# Changing a minibinder against a nuclear transport factor 2 family protein

The target was a nuclear transport factor 2 family protein from Actinomycetes, or possibly one domain of it.

Target sequence: MSTATGTRLQQVLDTGELTALVHRLGACLDEGRFDDLPDLLTEDATARTPGGTARGRDAVVAQARHNHGPDQRFQHVITDVLTAVSGDRARIRANVVLHVAPADPPAGPPPAPVSSMGGLYGFDAARTTDGWRLAGVEVTPLWRADARTARRVG

Starting minibinder: GYYDFDGDEELYRLFARFFGDETARKLYEEFLKNRDNPEYMARLRDFLKKNLSEDEVQTFMILFALI

Predicted starting complex, target first:
Amino acid sequence: MSTATGTRLQQVLDTGELTALVHRLGACLDEGRFDDLPDLLTEDATARTPGGTARGRDAVVAQARHNHGPDQRFQHVITDVLTAVSGDRARIRANVVLHVAPADPPAGPPPAPVSSMGGLYGFDAARTTDGWRLAGVEVTPLWRADARTARRVG
Amino acid sequence: GYYDFDGDEELYRLFARFFGDETARKLYEEFLKNRDNPEYMARLRDFLKKNLSEDEVQTFMILFALI
């Protein structure tokens, strides 16, 4: 195996693992699997959002739990994942479209409203002895659409 | 560019829309002082759920739920 081939293989493996971390984060949030989140994060992980900055793995998990209650359904549709690896660190950017609806909507018309928000994820990742882990996330909201409240904004 | 939408300003606008300008100013000032405090943020979220309809809460919560 040539050195160029070995380097390309390692790039594919790293990209695959980093991409899987991002999608596993989204699945954990959508499915309420907050006890699985620590396995995706470094001990000193941070999350910067409009709601503030959570510092440390436990704080990030607590923030996610408070933001994703059982009274609503969430779907984080994550696409366009791009990675840049430098040694034992990586940057990841992805698009997210978050859809939110009531978990137990009233029967009858009109249908339960779906709200949507588009955003940009920026992740920092670190290679640990147990593999890649997310060390930071910054979320930048870019747009919103609310089926019931869109006309009242403005 | 892609920073034209500002999540902090959107939060202020939502406070003003649902609670009026005077109350929004007080809520937003407390938010800016305390937003890195997880106990404060939990209380703020509970406050919103207690005082707003389901539709109005959904409008707020989506801003917080990107992560």

All structures and binding effects here were computed rather than measured, and they may be mistaken.

## The C-terminal tail and the surrounding contacts

The first design, D55K/L66P/I67L, was predicted to bind more weakly than its parent, the starting sequence, and could not be placed reliably on the target. In the parent, D55 on binder helix 4 formed a salt bridge with target R148, while the tail residues L66 and I67 lay against hydrophobic target side chains and hydrogen-bonded through their backbone to target Y121 and N67. Lysine reversed a charge and proline restricted the backbone, so either could have contributed.

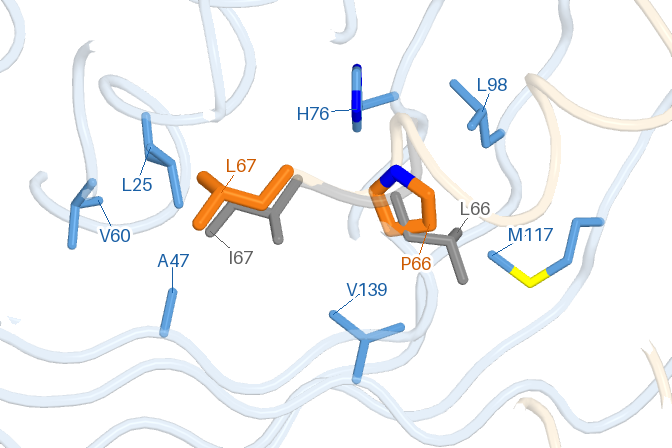
Binder changes I67L and L66P near target L25, H76, M117 and V139, with old side chains in gray, new ones in orange and target residues in blue. In every panel, a dashed line is a polar contact in that particular model; the text counts only contacts that most of the models share.

F5R/M41E/Q58M was expected to hurt badly, and its binding position was uncertain. Binder F5 had rested on target P141 and L142, M41 had touched target G51, and Q58 had hydrogen-bonded to target S115 and the backbone of V100 and P113. Putting charges at nonpolar contacts and removing a hydrogen-bonding amide were both plausible costs.

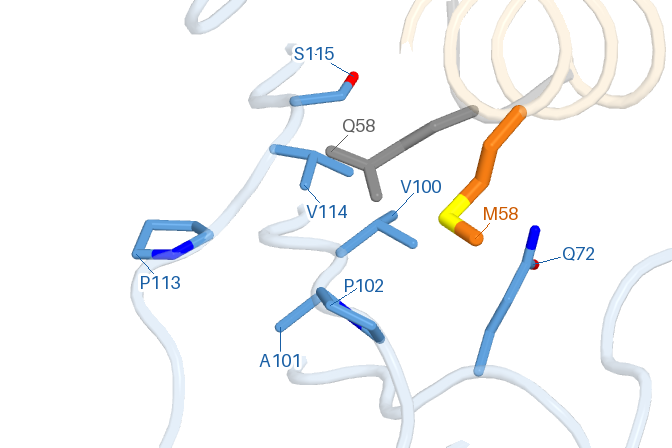
Binder change Q58M beside target Q72, V100, P113 and S115.

A large loss of binding was predicted for I62A/L66E/I67E, which had no dependable pose. Alanine shortened the helix 4 side chain that had covered target L98, V100 and M117. The glutamates put negative charge where the tail had met target L25, M117, V137 and V139, a greasy surface that would probably compensate poorly for stripping water from a carboxylate.

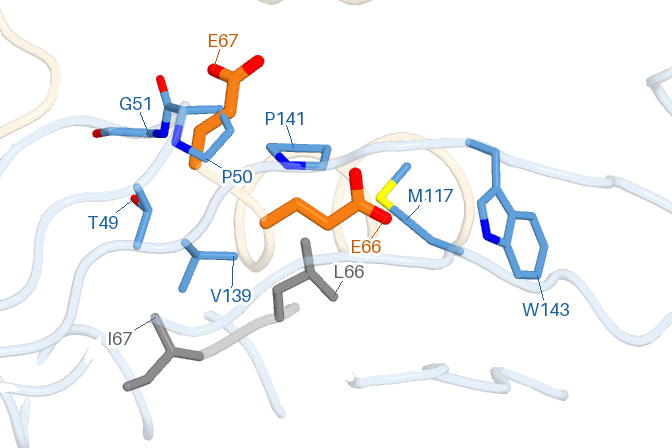
Binder changes I67E and L66E, laid onto the parent's pose, near target T49, P50, M117 and V139.

## Helix 3, helix 4 and the tail

M41A, in binder helix 3, was predicted to leave binding about the same. The contact with target G51 disappeared, as did those of nearby binder R45 with target H66 and N67. This edge of the interface apparently contributed little, and the starting sequence remained the parent.

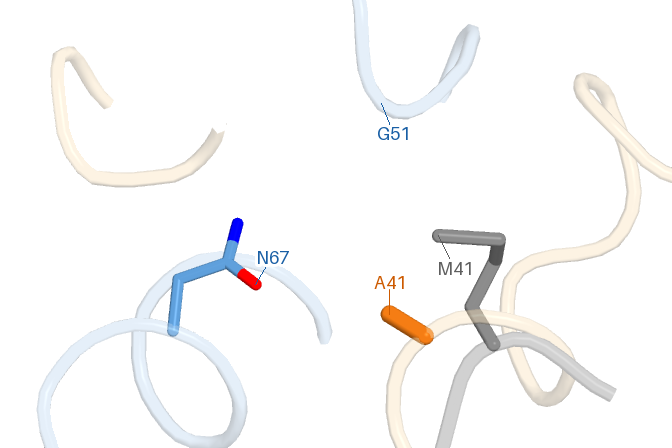
Binder change M41A beside target G51 and N67.

A42K/I67V was expected to hurt. Binder A42 had touched target H66, but lysine found no lasting partner. The valine still lay against target T49, V137 and V139 and added Y121, but it lost L25 and the backbone hydrogen bond to target N67. Binder Q58 also lost its bonds to target V100 and S115, so the cost may have been spread across the interface.

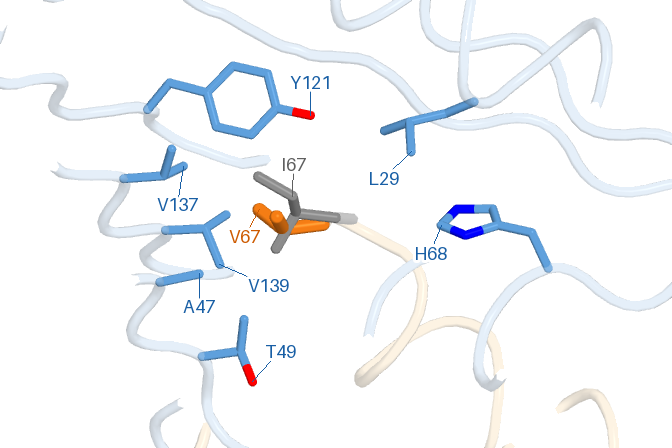
Binder change I67V among target T49, Y121, V137 and V139.

Weaker binding was predicted for L63Y/A65W, with no trustworthy placement on the target. Binder L63 had fitted against target P50, M117 and P141. A65 had sat by target H68 and F74, with its backbone hydrogen-bonded to H68 and H76. The larger rings may have crowded these sites, though their effects could not be separated.

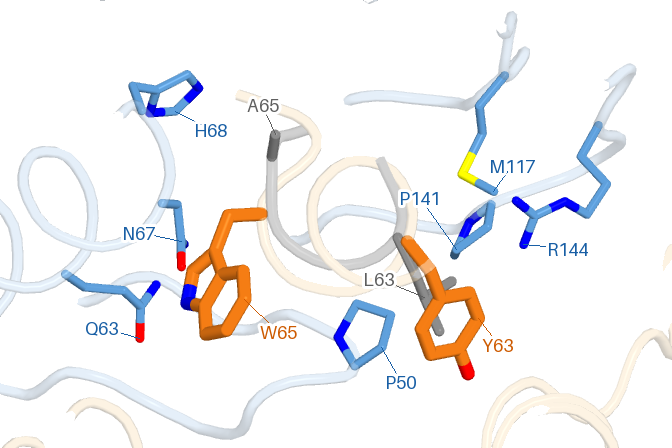
Binder changes A65W and L63Y, laid onto the parent's pose, near target P50, N67, H68 and M117.

T59A/I62V, both in helix 4, was predicted to strengthen binding and became the parent. Binder T59 had made a backbone hydrogen bond to target R144, whereas alanine only grazed S115, R144 and D146. Valine preserved the isoleucine's contacts with target L98, V100 and S115 through M117, and added R144. Binder Q58 and M61 also reached target A101 and Q72, respectively. Smaller side chains may have let the helix settle differently, but neither change was tried alone.

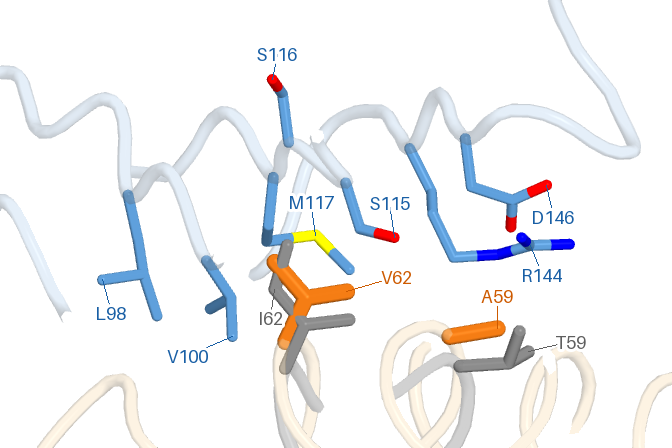
Binder changes I62V and T59A beside target L98, V100, M117 and R144.

A65S was expected to make little difference and was not kept. Serine retained the backbone hydrogen bonds to target H68 and H76 and the contact with F74, while adding a hydrogen bond to the backbone of target N67. A new hydrogen bond often just replaces one made with water, which may be why it brought no clear gain.

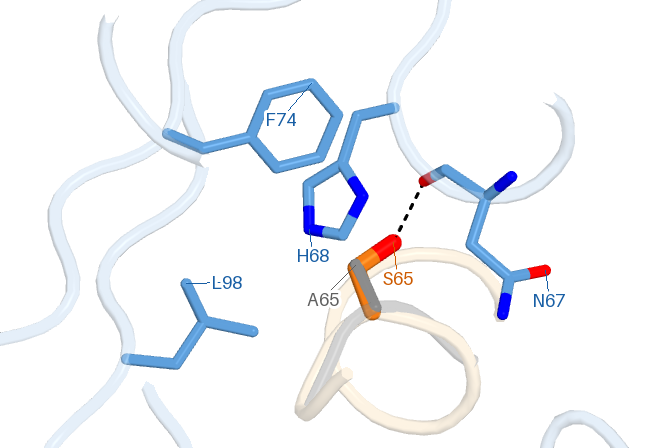
Binder change A65S beside target N67, H68, F74 and L98.

L66W was expected to help, and it was carried forward. Leucine had touched target L98, M117 and V139. Tryptophan kept these and extended to target T49, P50, V96, G118, G119 and P141, with the backbone hydrogen bond to Y121 intact. There was evidently room in the model for a large ring, and covering more of this mostly nonpolar surface probably supplied the gain.

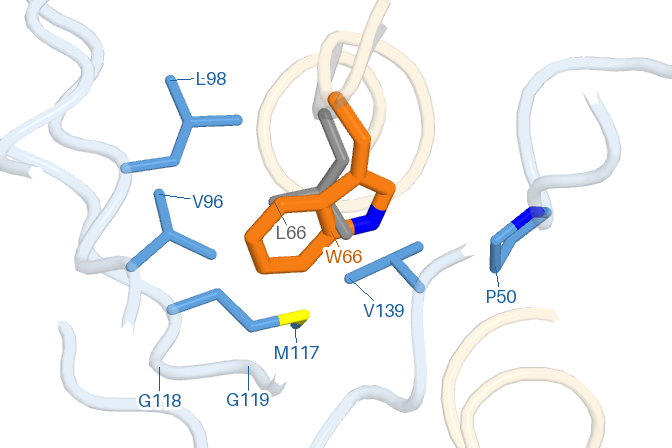
Binder change L66W among target P50, V96, L98, M117 and V139.

W66G/I67V was predicted to strengthen binding further and became the next parent. Glycine gave up all the tryptophan's packing but kept the backbone hydrogen bond to target Y121. Valine lost target L25, L29 and V60, kept V137, gained A47 and, this time, held its backbone bond to target N67. Elsewhere, binder L11 and F31 met target P50 and G51, while binder R17 came near the like-charged target R144.

The contacts did not readily explain this result. Perhaps a smaller, more flexible tail placed its backbone with less strain. In this setting, a large side chain at binder position 66 was dispensable.

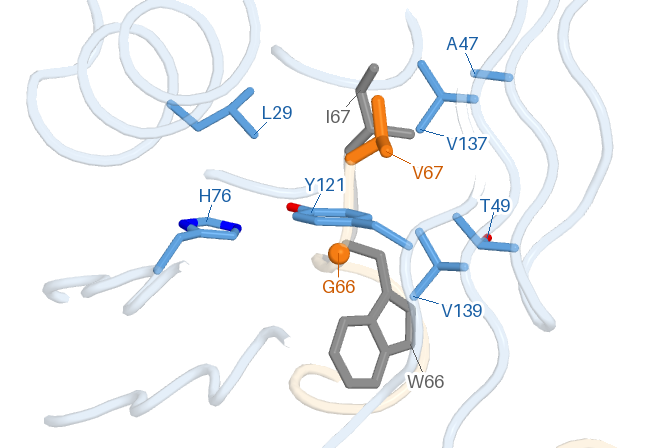
Binder changes I67V and W66G near target A47, T49, Y121 and V137.

## The N-terminal region and the other helices

E10L, in binder helix 1, was predicted to weaken binding sharply. Glutamate had both rested against target R144 and formed a salt bridge with it, whereas leucine lay on target P141, L142 and W143. Binder K49 also lost its salt bridge with target D71, and binder R35 approached the like-charged target R48. As a lone change, this suggested that extra hydrophobic contact was a poor substitute for pairing with R144.

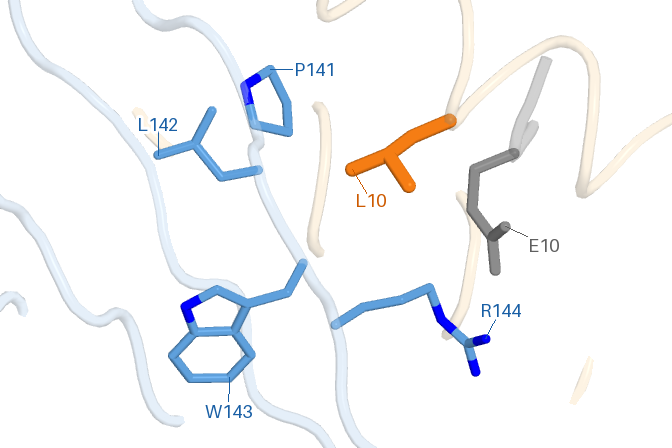
Binder change E10L beside target P141, L142, W143 and R144.

Y2R/F64K/A65S was expected to hurt greatly, and the complex could not be modelled with confidence. Binder Y2 had only brushed target L142 and W143, and A65S had been neutral in an earlier parent. Suspicion therefore fell mainly on F64K, which replaced a ring lying on target G51 with a flexible, charged chain, although it was not tested separately.

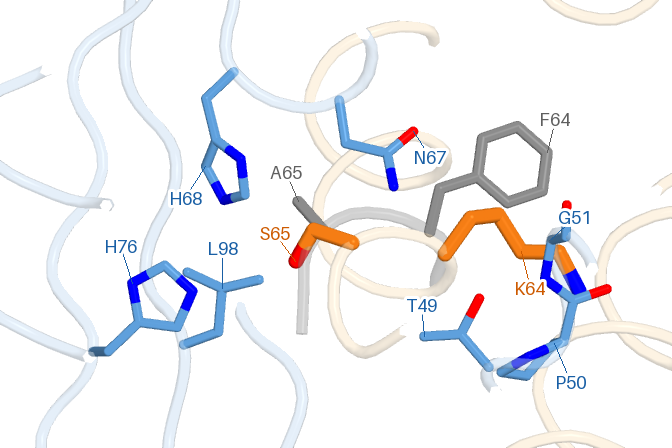
Binder changes A65S and F64K, laid onto the parent's pose, near target P50, G51, N67 and H68.

Stronger binding was predicted for G7A/Q58R, which became the parent. In helix 1, alanine turned the glycine's faint touch on target P50 and P141 into real packing, and alanine also tends to stabilize helices. In helix 4, arginine exchanged the glutamine's hydrogen bonds to target V100 and S115 for one to Q72, and its long chain lay along target V100, A101, P102 and S115. Either improvement in fit could have accounted for the gain.

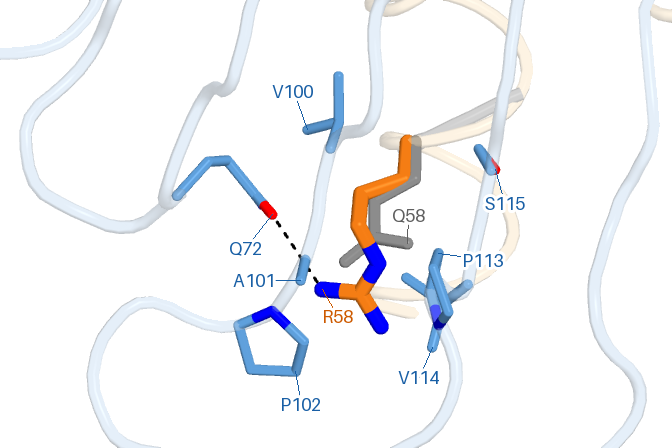
Binder change Q58R beside target Q72, V100, A101, P102 and S115.

A42K, now on its own, was predicted to have almost no effect and was dropped. Alanine had scarcely reached target H66 in this parent, and lysine made no stable contact. This hinted that I67V had caused the earlier loss with A42K/I67V, when leucine was its neighbor, although the parents differed.

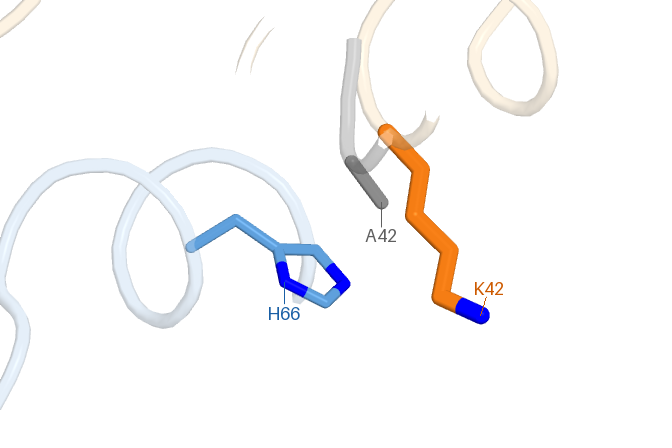
Binder change A42K beside target H66.

L14E/R58E was expected to hurt severely. Binder L14 in helix 1 had rested on target R144, and its replacement formed salt bridges with target R144 and R152. E58 still touched target Q72, V100, A101 and P102, but lost the hydrogen bond to Q72 and the contact with S115. Binder V62 and L63 also lost touch with R144. The new salt bridges may have been outweighed by these losses, or by the acid at position 58.

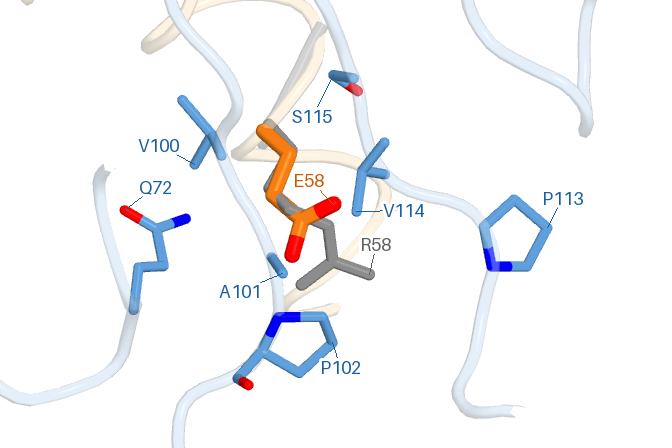
Binder change R58E beside target Q72, V100, P102 and S115.

For A7T/F64M, the prediction was much weaker binding. Threonine still touched target P50 and P141, and methionine retained the phenylalanine's contacts with target P50 and G51 and its backbone hydrogen bond to N67. Binder R17 even gained a salt bridge with target D146, and a few contacts slipped elsewhere, so the contacts explained little. Threonine's poorer suitability for a helix, or the loss of a rigid ring, might have been responsible.

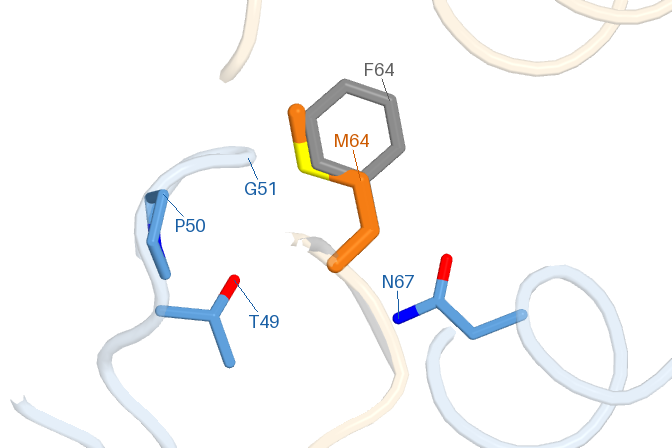
Binder change F64M beside target T49, P50, G51 and N67.

F5L/A59R was predicted to weaken binding substantially. Leucine kept target P141, L142 and W143 and gained a hydrogen bond between its backbone and that of L142, but no longer reached R144. Where alanine had made only glancing contact, R59 touched target D146 and made a backbone hydrogen bond to R144, yet set its positive charge beside that same arginine. Binder L14 and V62 lost R144 too, so repulsion and poorer packing around it were plausible causes.

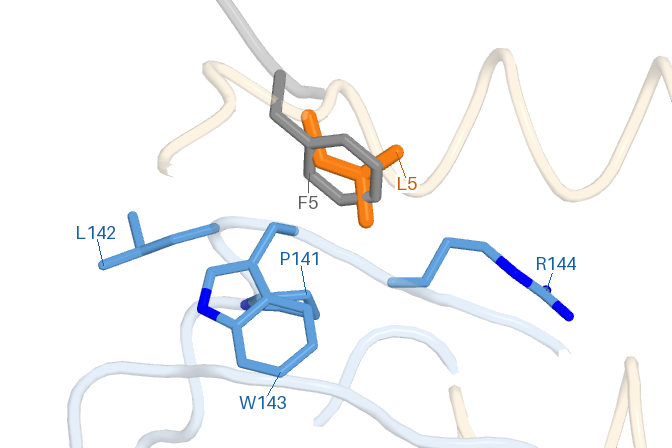
Binder change F5L beside target P141, L142, W143 and R144.

E10D was expected to hurt. Aspartate preserved the salt bridge with target R144 but, being one carbon shorter, no longer lay against it. Together with E10L, this suggested that binder position 10 needed both the charge and the length of glutamate, which also suits a helix better.

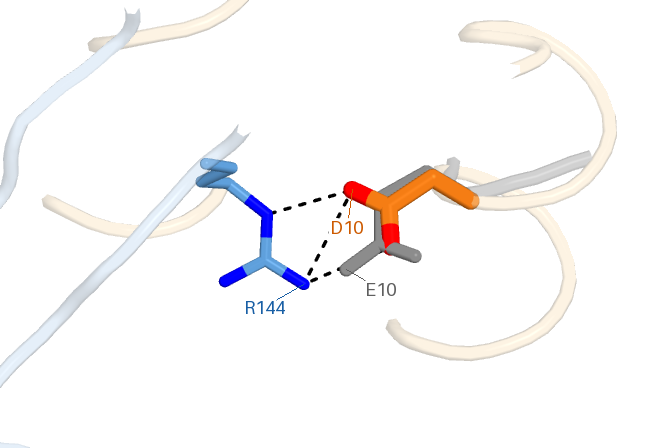
Binder change E10D beside target R144.

R17E/P38G/R45I was predicted to strengthen binding and was kept. Binder R17 had been close to target R144, whereas glutamate formed a salt bridge with target R148, which binder F18 now touched too. In helix 3, P38 had made no lasting contact, and glycine only skimmed target H66. I45 still leaned on H66 but lacked the arginine's hydrogen bonds to it. Turning repulsion into attraction was a likely source of the gain, though R17E was not tested alone.

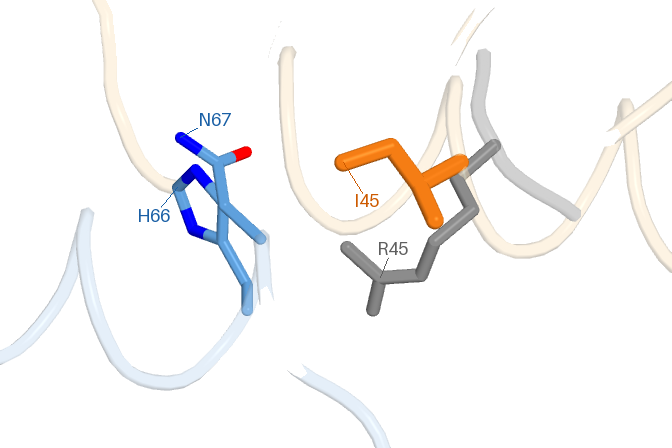
Binder change R45I beside target H66 and N67.

## The whole interface

That last design was the best overall, with a confidently modelled interface and much stronger predicted binding than the start. It carried G7A/R17E/P38G/R45I/Q58R/T59A/I62V/L66G/I67V.

Final minibinder: GYYDFDADEELYRLFAEFFGDETARKLYEEFLKNRDNGEYMARLIDFLKKNLSEDEVRAFMVLFAGV

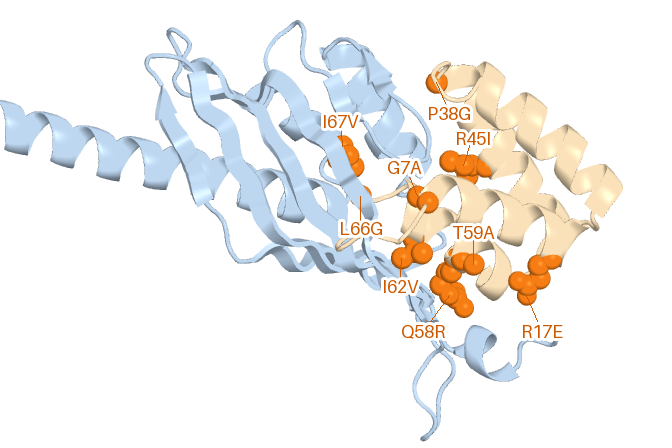
The final complex, with the target in pale blue, the binder in pale orange and side chains that differ from the start as orange spheres.

The predictions favored a binder whose C-terminal backbone, at positions 64 to 67, hydrogen-bonded to target N67, H68, H76 and Y121. Position 65 accepted alanine or serine. Position 66 did well with tryptophan, and better with glycine when paired with V67 against target A47, T49 and V137. In helix 4, the favored residues were R58 by target Q72 and P102, a small A59, and V62 on target L98, V100 and M117, with L63 and F64 retained against target P141 and G51.

Near the N-terminus, the predictions favored F5 and A7 around target P141, and glutamates at binder positions 10 and 17 facing target R144 and R148. E10 had the clearest support, since both replacements were expected to hurt on their own. Binder positions 41 and 42 appeared to matter little.

The things to avoid, inferred from designs with several changes, were proline or acids in the tail, large rings at positions 63 and 65, replacing F5 or F64, an acid at position 58, and added positive charge beside target R144 or R148. Extra salt bridges and hydrogen bonds did not by themselves ensure stronger predicted binding.